# Edits to a nanobody against a SpoU rRNA methylase

The target was a SpoU rRNA methylase family protein from Flavobacteriaceae.

Target sequence: MSQLTHHQTEFPNTQFPIVLVLDQLTSPANLGSIFRLADAFGITKIVQYRCDIDMNSSRFKRTARTTNTTVPSERIDDISSYITSLKSDGYTTIALEITDSSKPIDAIPLSSENKLILIIGSERKGVSEQLLKHCDFATHITMFGKNSSMNVAQATGIALFQITKTLTPKL

Starting nanobody, numbered sequentially along the chain: EVQLVESGGGVVQPGGSLRLSCVASRITVGDRPMAWYRQTPGNQRDWLATIKLSGNTAYADSVKGRFTVSRDNAKNTVYLQMNSLRPEDTALYYCRDNAYAYWGQGTLVTVSS

Modelled complex:
């Protein structure tokens, strides 16, 4: 077997109806990594809520690798009204967070008909209580080590892999 | 395959009350978020209320304090209790399985004198 070049790959050019909401993310490197993930998984849009990150910084640009020019993004101040409007448009809201009622990411009952808001929390505090109240589900990545914490961009990548697999029709 | 059947709609005077029912088949209402929506002609559907797996509820501002969502897991049924009804509450009311994104066919509520 041989390594394929970028131009030799035959991946589907699919966009999923997933909006990523970043709840007070603080690291430029994590934001850049999340942009790369959003591009790779065909995510519709990134929404930043109270993320004080300079998207012109070299640290962000180095990790985003130009995906910040291809993935739509915006900052939203009134996040409650924004989420309510998407709920009216048939979006289901999911928090990526360990809670007393969260389900493993591979056990969430979703179908290929879903449109999703996926809420990603801050590096230190996770998803705020304000945003958790808006969520239909909370979901987590089951871990088997002694540390229950995972880098937020890595967790986002695992979640998007599982979710886009679920949203892809199996026919 | 999944069916959501709404009932309990009708004509009611302003200030009156109605209770809507949504009977589900092929899914269990207690293991997923269930929601109520409404729609007037020519407009998009408006989200009204959600009941989560935990039993916790959320409401749109337009109905908070007047509408109550609940469920009876033994009957596999979700309810919307609507109090203090107003003419602007006149709409087709839908039940939705927010996990699978399935909609019922709706039940009509008319609030008029």
């Amino acid at each position: 077997m041989s390594q394929l070049t970028h131009h030799q790959t035959e991946f589907p050019n699919t966009q999923f109806p997933i909006v990523l909401v970043l709840d007070q993310l603080t690291s430029p490197a994590n934001l850049g990594s999340i942009f790369r993930l959003a591009d790779a998984f065909g995510i519709t849009k990134i929404v930043q809520y109270r993320c004080d990150i300079d998207m012109n910084s070299s640290r962000f640009k180095r990790t985003a690798r130009t995906t910040n020019t291809t993935v739509p993004s915006e900052r939203i101040d009134d996040i409650s009204s924004y989420i309510t409007s998407l709920k009216s448009d048939g979006y289901t809201t999911i928090a990526l967070e360990i809670t007393d009622s969260s389900k493993p990411i591979d056990a969430i009952p979703l179908s290929s008909e879903n449109k999703l808001i996926l809420i990603i929390g801050s590096e230190r505090k996770g998803v705020s209580e304000q945003l958790l109240k808006h969520c239909d589900f909370a979901t987590h990545i089951t871990m088997f080590g002694k540390n229950s914490s995972m880098n937020v961009a890595q967790a986002t990548g695992i979640a998007l892999f599982q979710i886009t697999k679920t949203l892809t029709p199996k026919l | 395959e999944v069916q959501l059947v709404e009932s309990g709609g009708g004509v009611v005077q302003p200030g009156g009350s109605l209770r809507l029912s949504c009977v589900a088949s092929r899914i269990t209402v207690g293991d997923r978020p269930m929601a109520w929506y409404r729609q007037t002609p020519g407009n998009q559907r408006d989200w009204l209320a959600t009941i989560k797996l935990s039993g916790n509820t959320a409401y749109a501002d337009s109905v908070k304090g007047r509408f109550t969502v609940s469920r009876d897991n033994a009957k596999n049924t979700v309810y919307l209790q609507m109090n203090s009804l107003r003419p602007e509450d006149t709409a087709l009311y839908y039940c939705r399985d927010n996990a699978y994104a399935y909609w019922g066919q709706g039940t009509l509520v008319t609030v008029s004198s």

All structures and binding effects described here were computed, and none was measured.

## 1. Alanine 99 to isoleucine

The binder's Ala99, in CDR3, rested against the target's Pro109 and Phe137, and its backbone hydrogen-bonded to Asn114. Changing it to isoleucine was expected to reduce affinity greatly, and the starting design remained the current lead. The variant could not be placed reliably on the target. Although isoleucine suits nonpolar neighbours, the space probably had no room for its branched side chain.

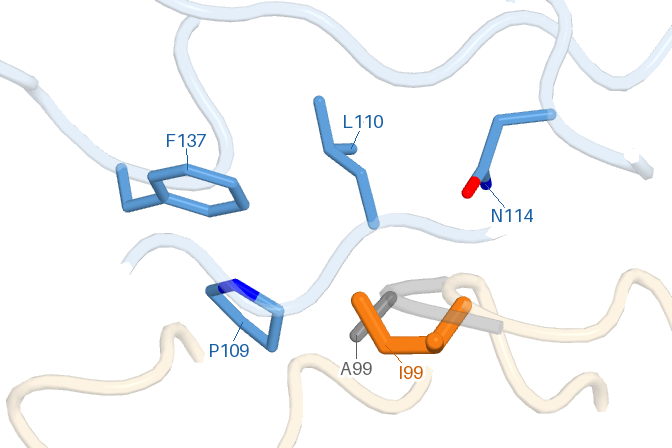
Alanine 99 to isoleucine near Pro109 and Phe137, with the old side chain gray, the new one orange and target residues blue. Throughout, dashed lines are the polar contacts of just the one model drawn; only those that persist from model to model count as bonds in the text.

## 2. Arginine 96 to leucine and tyrosine 100 to phenylalanine

In the binder's CDR3, Arg96 touched the target's Gly90 and hydrogen-bonded to its backbone. Tyr100 lay against the target's Pro109 and Leu110, with its own backbone bonded to Ser111. With leucine and phenylalanine in their places, predicted affinity was far lower, and the pair was dropped. No dependable binding arrangement emerged. The edits removed a charged hydrogen-bond donor and a hydroxyl, and this variant alone could not separate their effects.

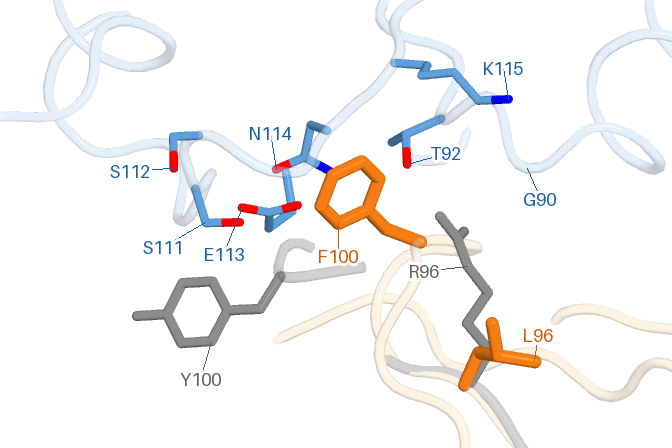
Arginine 96 to leucine and tyrosine 100 to phenylalanine, overlaid on the earlier pose near the target's Gly90 and Ser111.

## 3. Tyrosine 100 to aspartate

This edit exchanged the binder's ring beside the target's Pro109 and Leu110 for a short, acidic side chain. Predicted binding was essentially unchanged, so the current lead stood. Asp100 lost both nonpolar contacts but kept the backbone hydrogen bond to Ser111, suggesting that the main chain mattered more here than the ring.

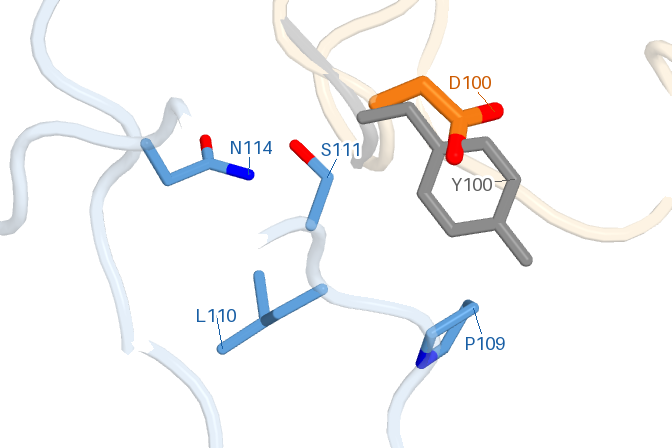
Tyrosine 100 to aspartate beside the target's Pro109, Leu110 and Ser111.

## 4. Tyrosine 100 to serine and alanine 101 to tyrosine

The binder's Tyr100 became serine, while Ala101, which touched the target's Glu113 and Asn114, became tyrosine. The variant came out far behind in the prediction and was discarded. Its position on the target was uncertain. Since aspartate had shown the ring at 100 to be dispensable, crowding at 101 was the likelier cause, though that edit was not tested alone.

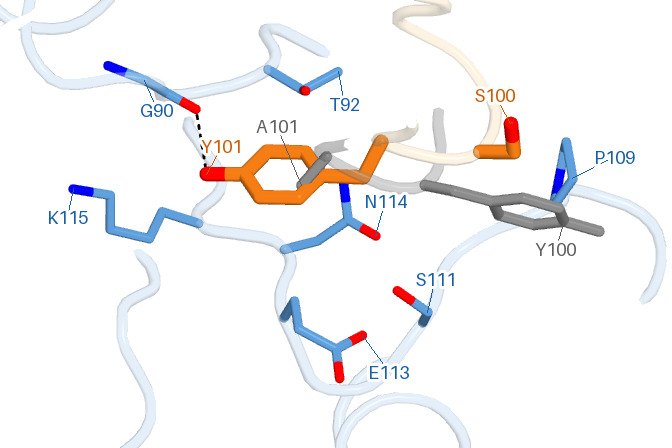
Tyrosine 100 to serine and alanine 101 to tyrosine near the target's Ser111, Glu113 and Asn114.

## 5. Arginine 96 to methionine

Methionine replaced the binder arginine that bonded to the backbone of the target's Gly90. By the model, this variant was much less likely to bind, and it was not kept. No convincing complex was found. Methionine is long and flexible like arginine, but it has no charge and cannot donate a side-chain hydrogen bond, so reach alone was apparently insufficient.

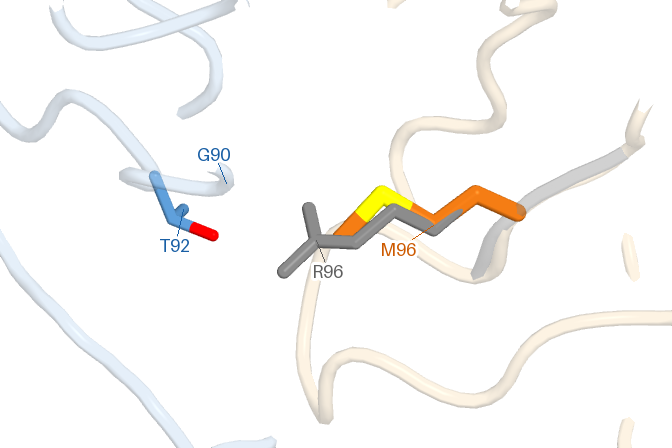
Arginine 96 to methionine, overlaid on the earlier pose beside the target's Gly90 and Thr92.

## 6. Asparagine 98 to lysine and alanine 101 to isoleucine

The backbone of the binder's Asn98, in CDR3, hydrogen-bonded to the target's Thr92 and Asn114, while Ala101 sat against Glu113 and Asn114. Lysine and isoleucine together sharply reduced predicted binding, and neither was retained. The model gave no trustworthy placement. Either larger side chain might have pushed the loop out of reach of its backbone partners.

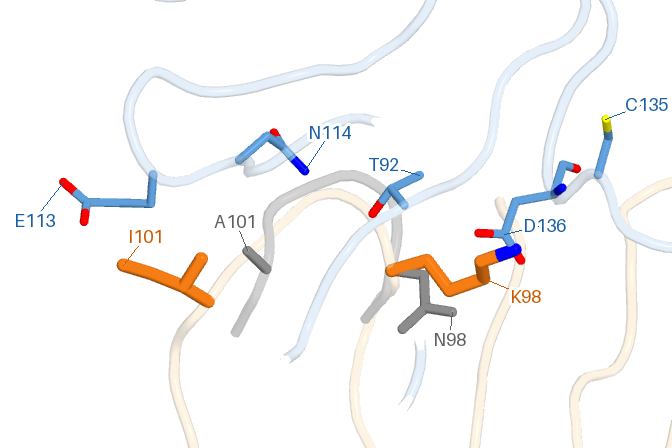
Asparagine 98 to lysine and alanine 101 to isoleucine, overlaid on the earlier pose near the target's Thr92, Glu113 and Asn114.

## 7. Alanine 99 to leucine

Leucine, which branches farther from the backbone than isoleucine, replaced the binder's methyl group next to the target's Pro109 and Phe137. Predicted affinity fell steeply, leaving the current lead in place. The contacts could not be established. Moving the branch had not helped, which pointed to overall size as the difficulty.

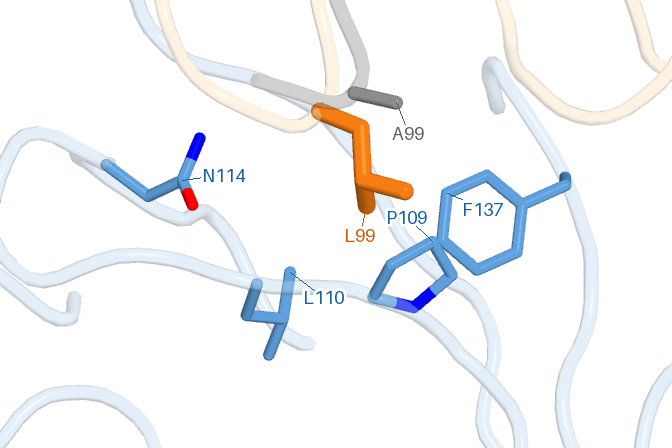
Alanine 99 to leucine near the target's Pro109, Leu110 and Phe137.

## 8. Arginine 96 to leucine

Here leucine replaced the binder's Arg96, the partner of the target's Gly90, with no accompanying edit. The change was expected to reduce affinity severely and was set aside. Once more the model settled on no clear complex. This edit was thus enough to account for variant 2, and as with methionine, losing the hydrogen-bond donor was a plausible cause.

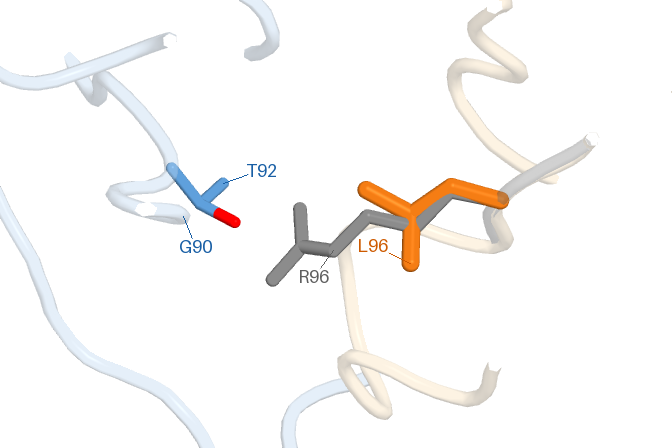
Arginine 96 to leucine, overlaid on the earlier pose next to the target's Gly90 and Thr92.

## 9. Proline 33 to histidine and lysine 52 to isoleucine

The binder's Pro33, in CDR1, lay against the target's Asp136 and Phe137. Lys52, in CDR2, hydrogen-bonded to the backbone of the target's Lys133 and Cys135. The variant with histidine and isoleucine came out far behind in the prediction and went no further. It had no reliable placement. Histidine might have disturbed a close fit made by the compact, rigid proline, but the paired edits left the cause open.

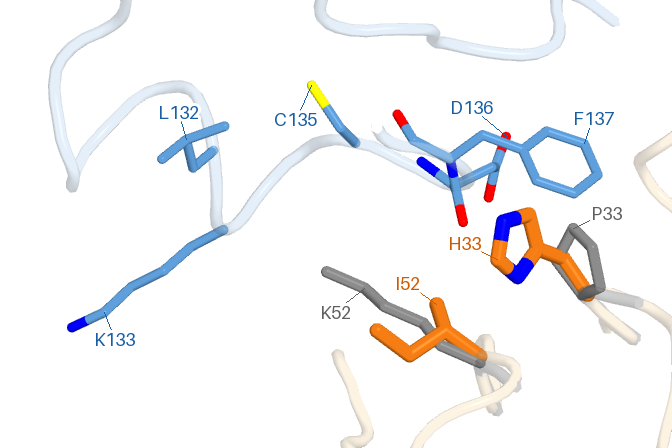
Proline 33 to histidine and lysine 52 to isoleucine, overlaid on the earlier pose near the target's Lys133, Cys135, Asp136 and Phe137.

## 10. Alanine 99 to glutamate

This edit put an acidic side chain where the binder's alanine met the target's Pro109 and Phe137. Predicted affinity was much lower, and alanine stayed. The binding arrangement was unresolved. Glutamate shared the extra bulk of isoleucine and leucine, and burying its charge among nonpolar neighbours may have added a further cost.

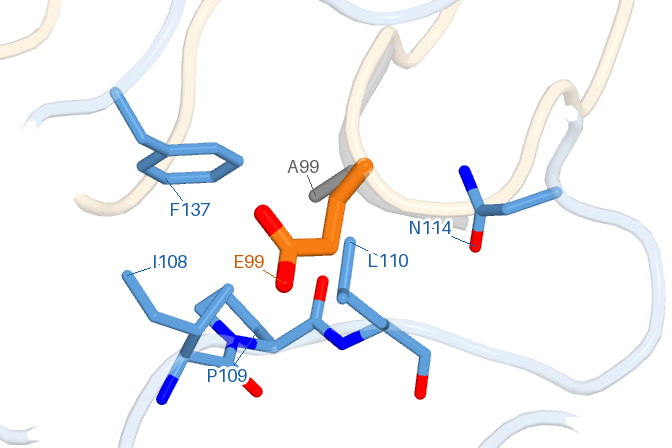
Alanine 99 to glutamate, overlaid on the earlier pose near the target's Pro109 and Phe137.

## 11. Alanine 58 to tyrosine

The binder's Ala58, in CDR2, only grazed the target's Lys133. Tyrosine made the variant far less likely to bind, by the model, and was rejected. With no dependable complex to inspect, the reason stayed uncertain, though a large ring may have exceeded the space available.

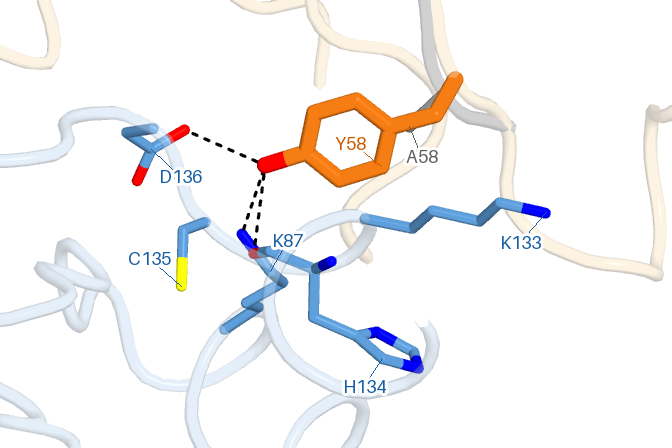
Alanine 58 to tyrosine near the target's Lys87, Lys133 and His134.

## 12. Leucine 53 to glycine and arginine 96 to leucine

The binder's Leu53, in CDR2, touched the target's Lys103 and Phe137. It became glycine, while Arg96, beside the target's Gly90, again became leucine. Predicted binding was greatly reduced, and the starting design remained the current lead. The variant could not be positioned with confidence. Because Leu96 had done similar damage alone, little could be learned about position 53.

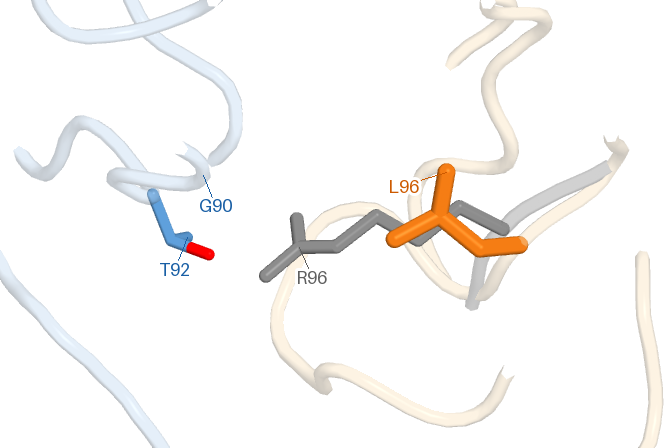
Arginine 96 to leucine, overlaid on the earlier pose by the target's Gly90 and Thr92.

## 13. Lysine 52 to isoleucine

This time the binder's Lys52, bonded to the backbone of the target's Lys133 and Cys135, was changed by itself. Predicted affinity was higher, and the variant became the current lead. Ile52 gave up those hydrogen bonds and rested against the target's Asp136. A shorter, uncharged side chain may have fitted more comfortably, avoiding the cost of stripping water from a lysine. The result also implicated His33 in the outcome of variant 9.

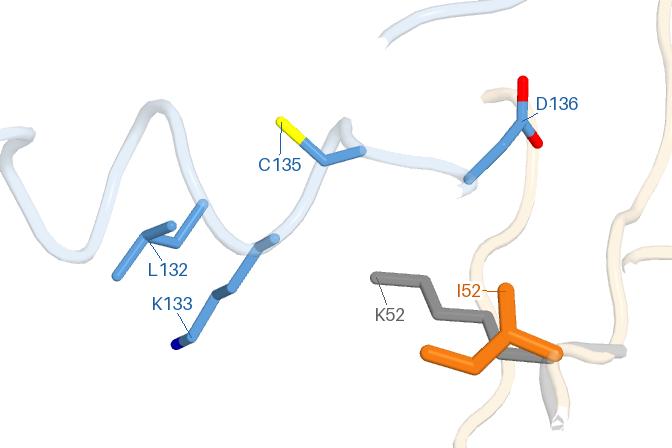
Lysine 52 to isoleucine beside the target's Lys133, Cys135 and Asp136.

## 14. Isoleucine 52 to valine and tyrosine 100 to phenylalanine

The binder's Ile52, against the target's Asp136, was shortened to valine, and Tyr100, against Pro109 and Leu110, lost its hydroxyl. Together the edits were expected to enhance affinity, and both were carried forward. Val52 and Phe100 kept their predecessors' partners, including the backbone bond from position 100 to Ser111. The contacts therefore did not explain the gain, and neither edit could be credited separately.

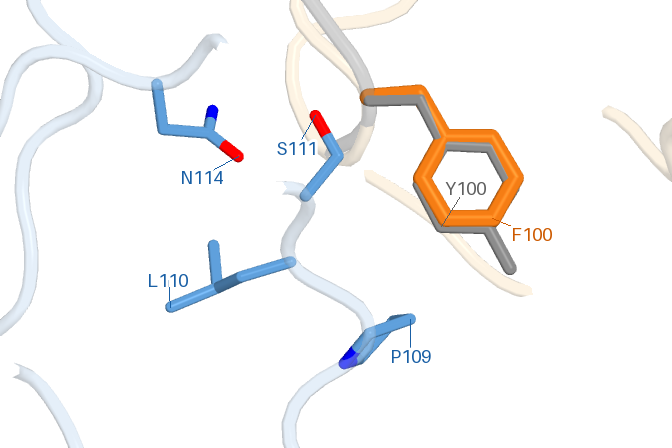
Tyrosine 100 to phenylalanine beside the target's Pro109, Leu110 and Ser111.

## 15. Serine 54 to glutamine

The binder's Ser54, in CDR2, made only glancing contact with the target's Ser101. Glutamine left predicted binding about the same and was not adopted. The longer side chain did settle against Ser101, but this added contact, probably at the edge of the interface, seemed to be worth little.

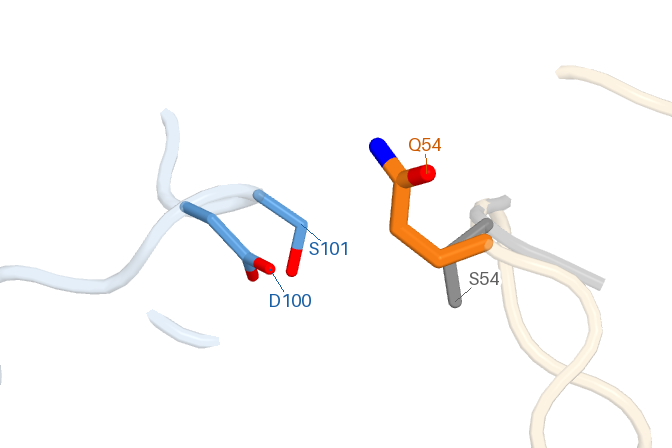
Serine 54 to glutamine near the target's Asp100 and Ser101.

## 16. Alanine 58 to aspartate

Aspartate replaced the binder alanine that just brushed the target's Lys133. Predicted binding was improved, and this variant became the current lead. Asp58 formed a salt bridge with the target's Lys87 and both touched and hydrogen-bonded to His134. A short carboxylate plausibly complemented this basic patch as the bulky, neutral tyrosine could not. The gain came even though the binder's framework Lys64 now lay near the like charge of the target's Lys133.

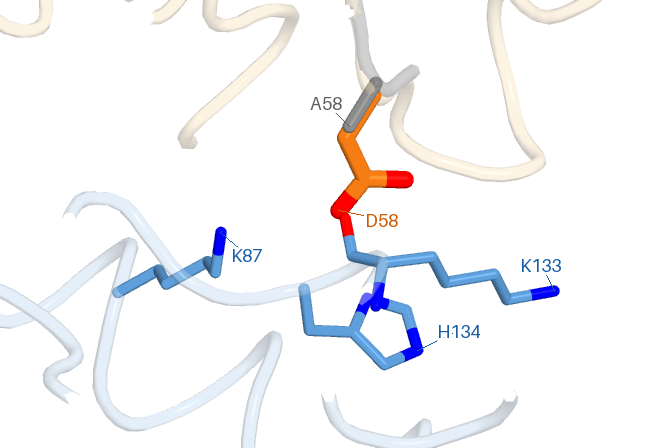
Alanine 58 to aspartate among the target's Lys87, Lys133 and His134.

## 17. Valine 52 to phenylalanine

An aromatic ring replaced the binder's valine next to the target's Asp136. The variant came out behind in the prediction, so valine was retained. Phe52 touched Cys135 as well as Asp136, but the binder's Asp58 no longer lay snugly against the target's His134, and Lys64 moved away from Lys133. The ring may have shifted this part of the interface, costing more in fit than it gained through extra contact or reduced repulsion.

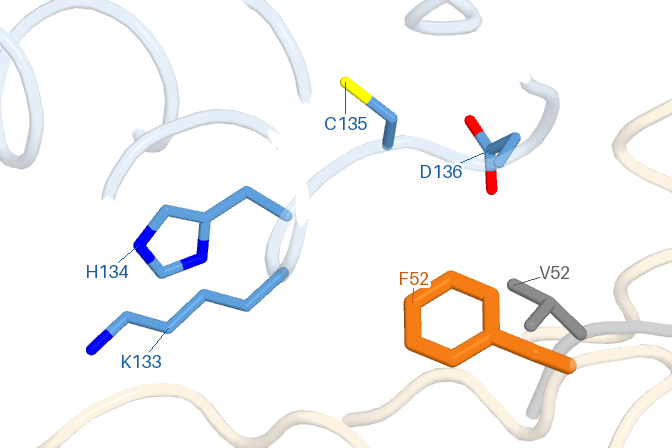
Valine 52 to phenylalanine near the target's His134, Cys135 and Asp136.

## What the predictions favor

The best design was variant 16, which differed from the start by lysine 52 to valine, alanine 58 to aspartate and tyrosine 100 to phenylalanine. It came out far ahead of the starting nanobody in the prediction, with a confidently modelled interface.

Final sequence: EVQLVESGGGVVQPGGSLRLSCVASRITVGDRPMAWYRQTPGNQRDWLATIVLSGNTDYADSVKGRFTVSRDNAKNTVYLQMNSLRPEDTALYYCRDNAFAYWGQGTLVTVSS

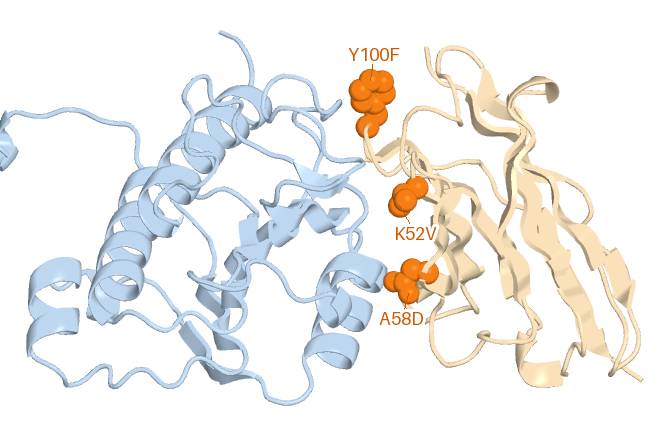
The final complex, with the target pale blue, the binder pale orange and the side chains that differ from the start as orange spheres.

In CDR3, the predictions favored keeping the binder's backbone close to the target's Thr92, Ser111 and Asn114, where residues 98 to 100 made hydrogen bonds. They favored arginine at 96 to reach the backbone of the target's Gly90, and alanine at 99 against Pro109 and Phe137. Position 100 was more permissive, accepting either a ring or aspartate. The binder's Asn98, which in the final model also bonded to the target's Asp136, and Ala101 appeared worth keeping, although they were changed only in paired edits.

In CDR2, the predictions favored a compact, branched nonpolar residue at 52 against the target's Asp136, and aspartate at 58 facing Lys87 and His134. Elsewhere, the binder's Pro33 appeared best left against the target's Asp136 and Phe137. The framework residues Tyr37 and Trp47 covered the target's helix around Lys87 and Ser88, but their importance went untested.

The predictions argued against nonpolar replacements at binder position 96, larger side chains at 99, aromatic rings at 52 and 58 and, less directly, histidine at 33 and bulk at 101. Overall, they favored close fit and well-placed polar partners over added bulk.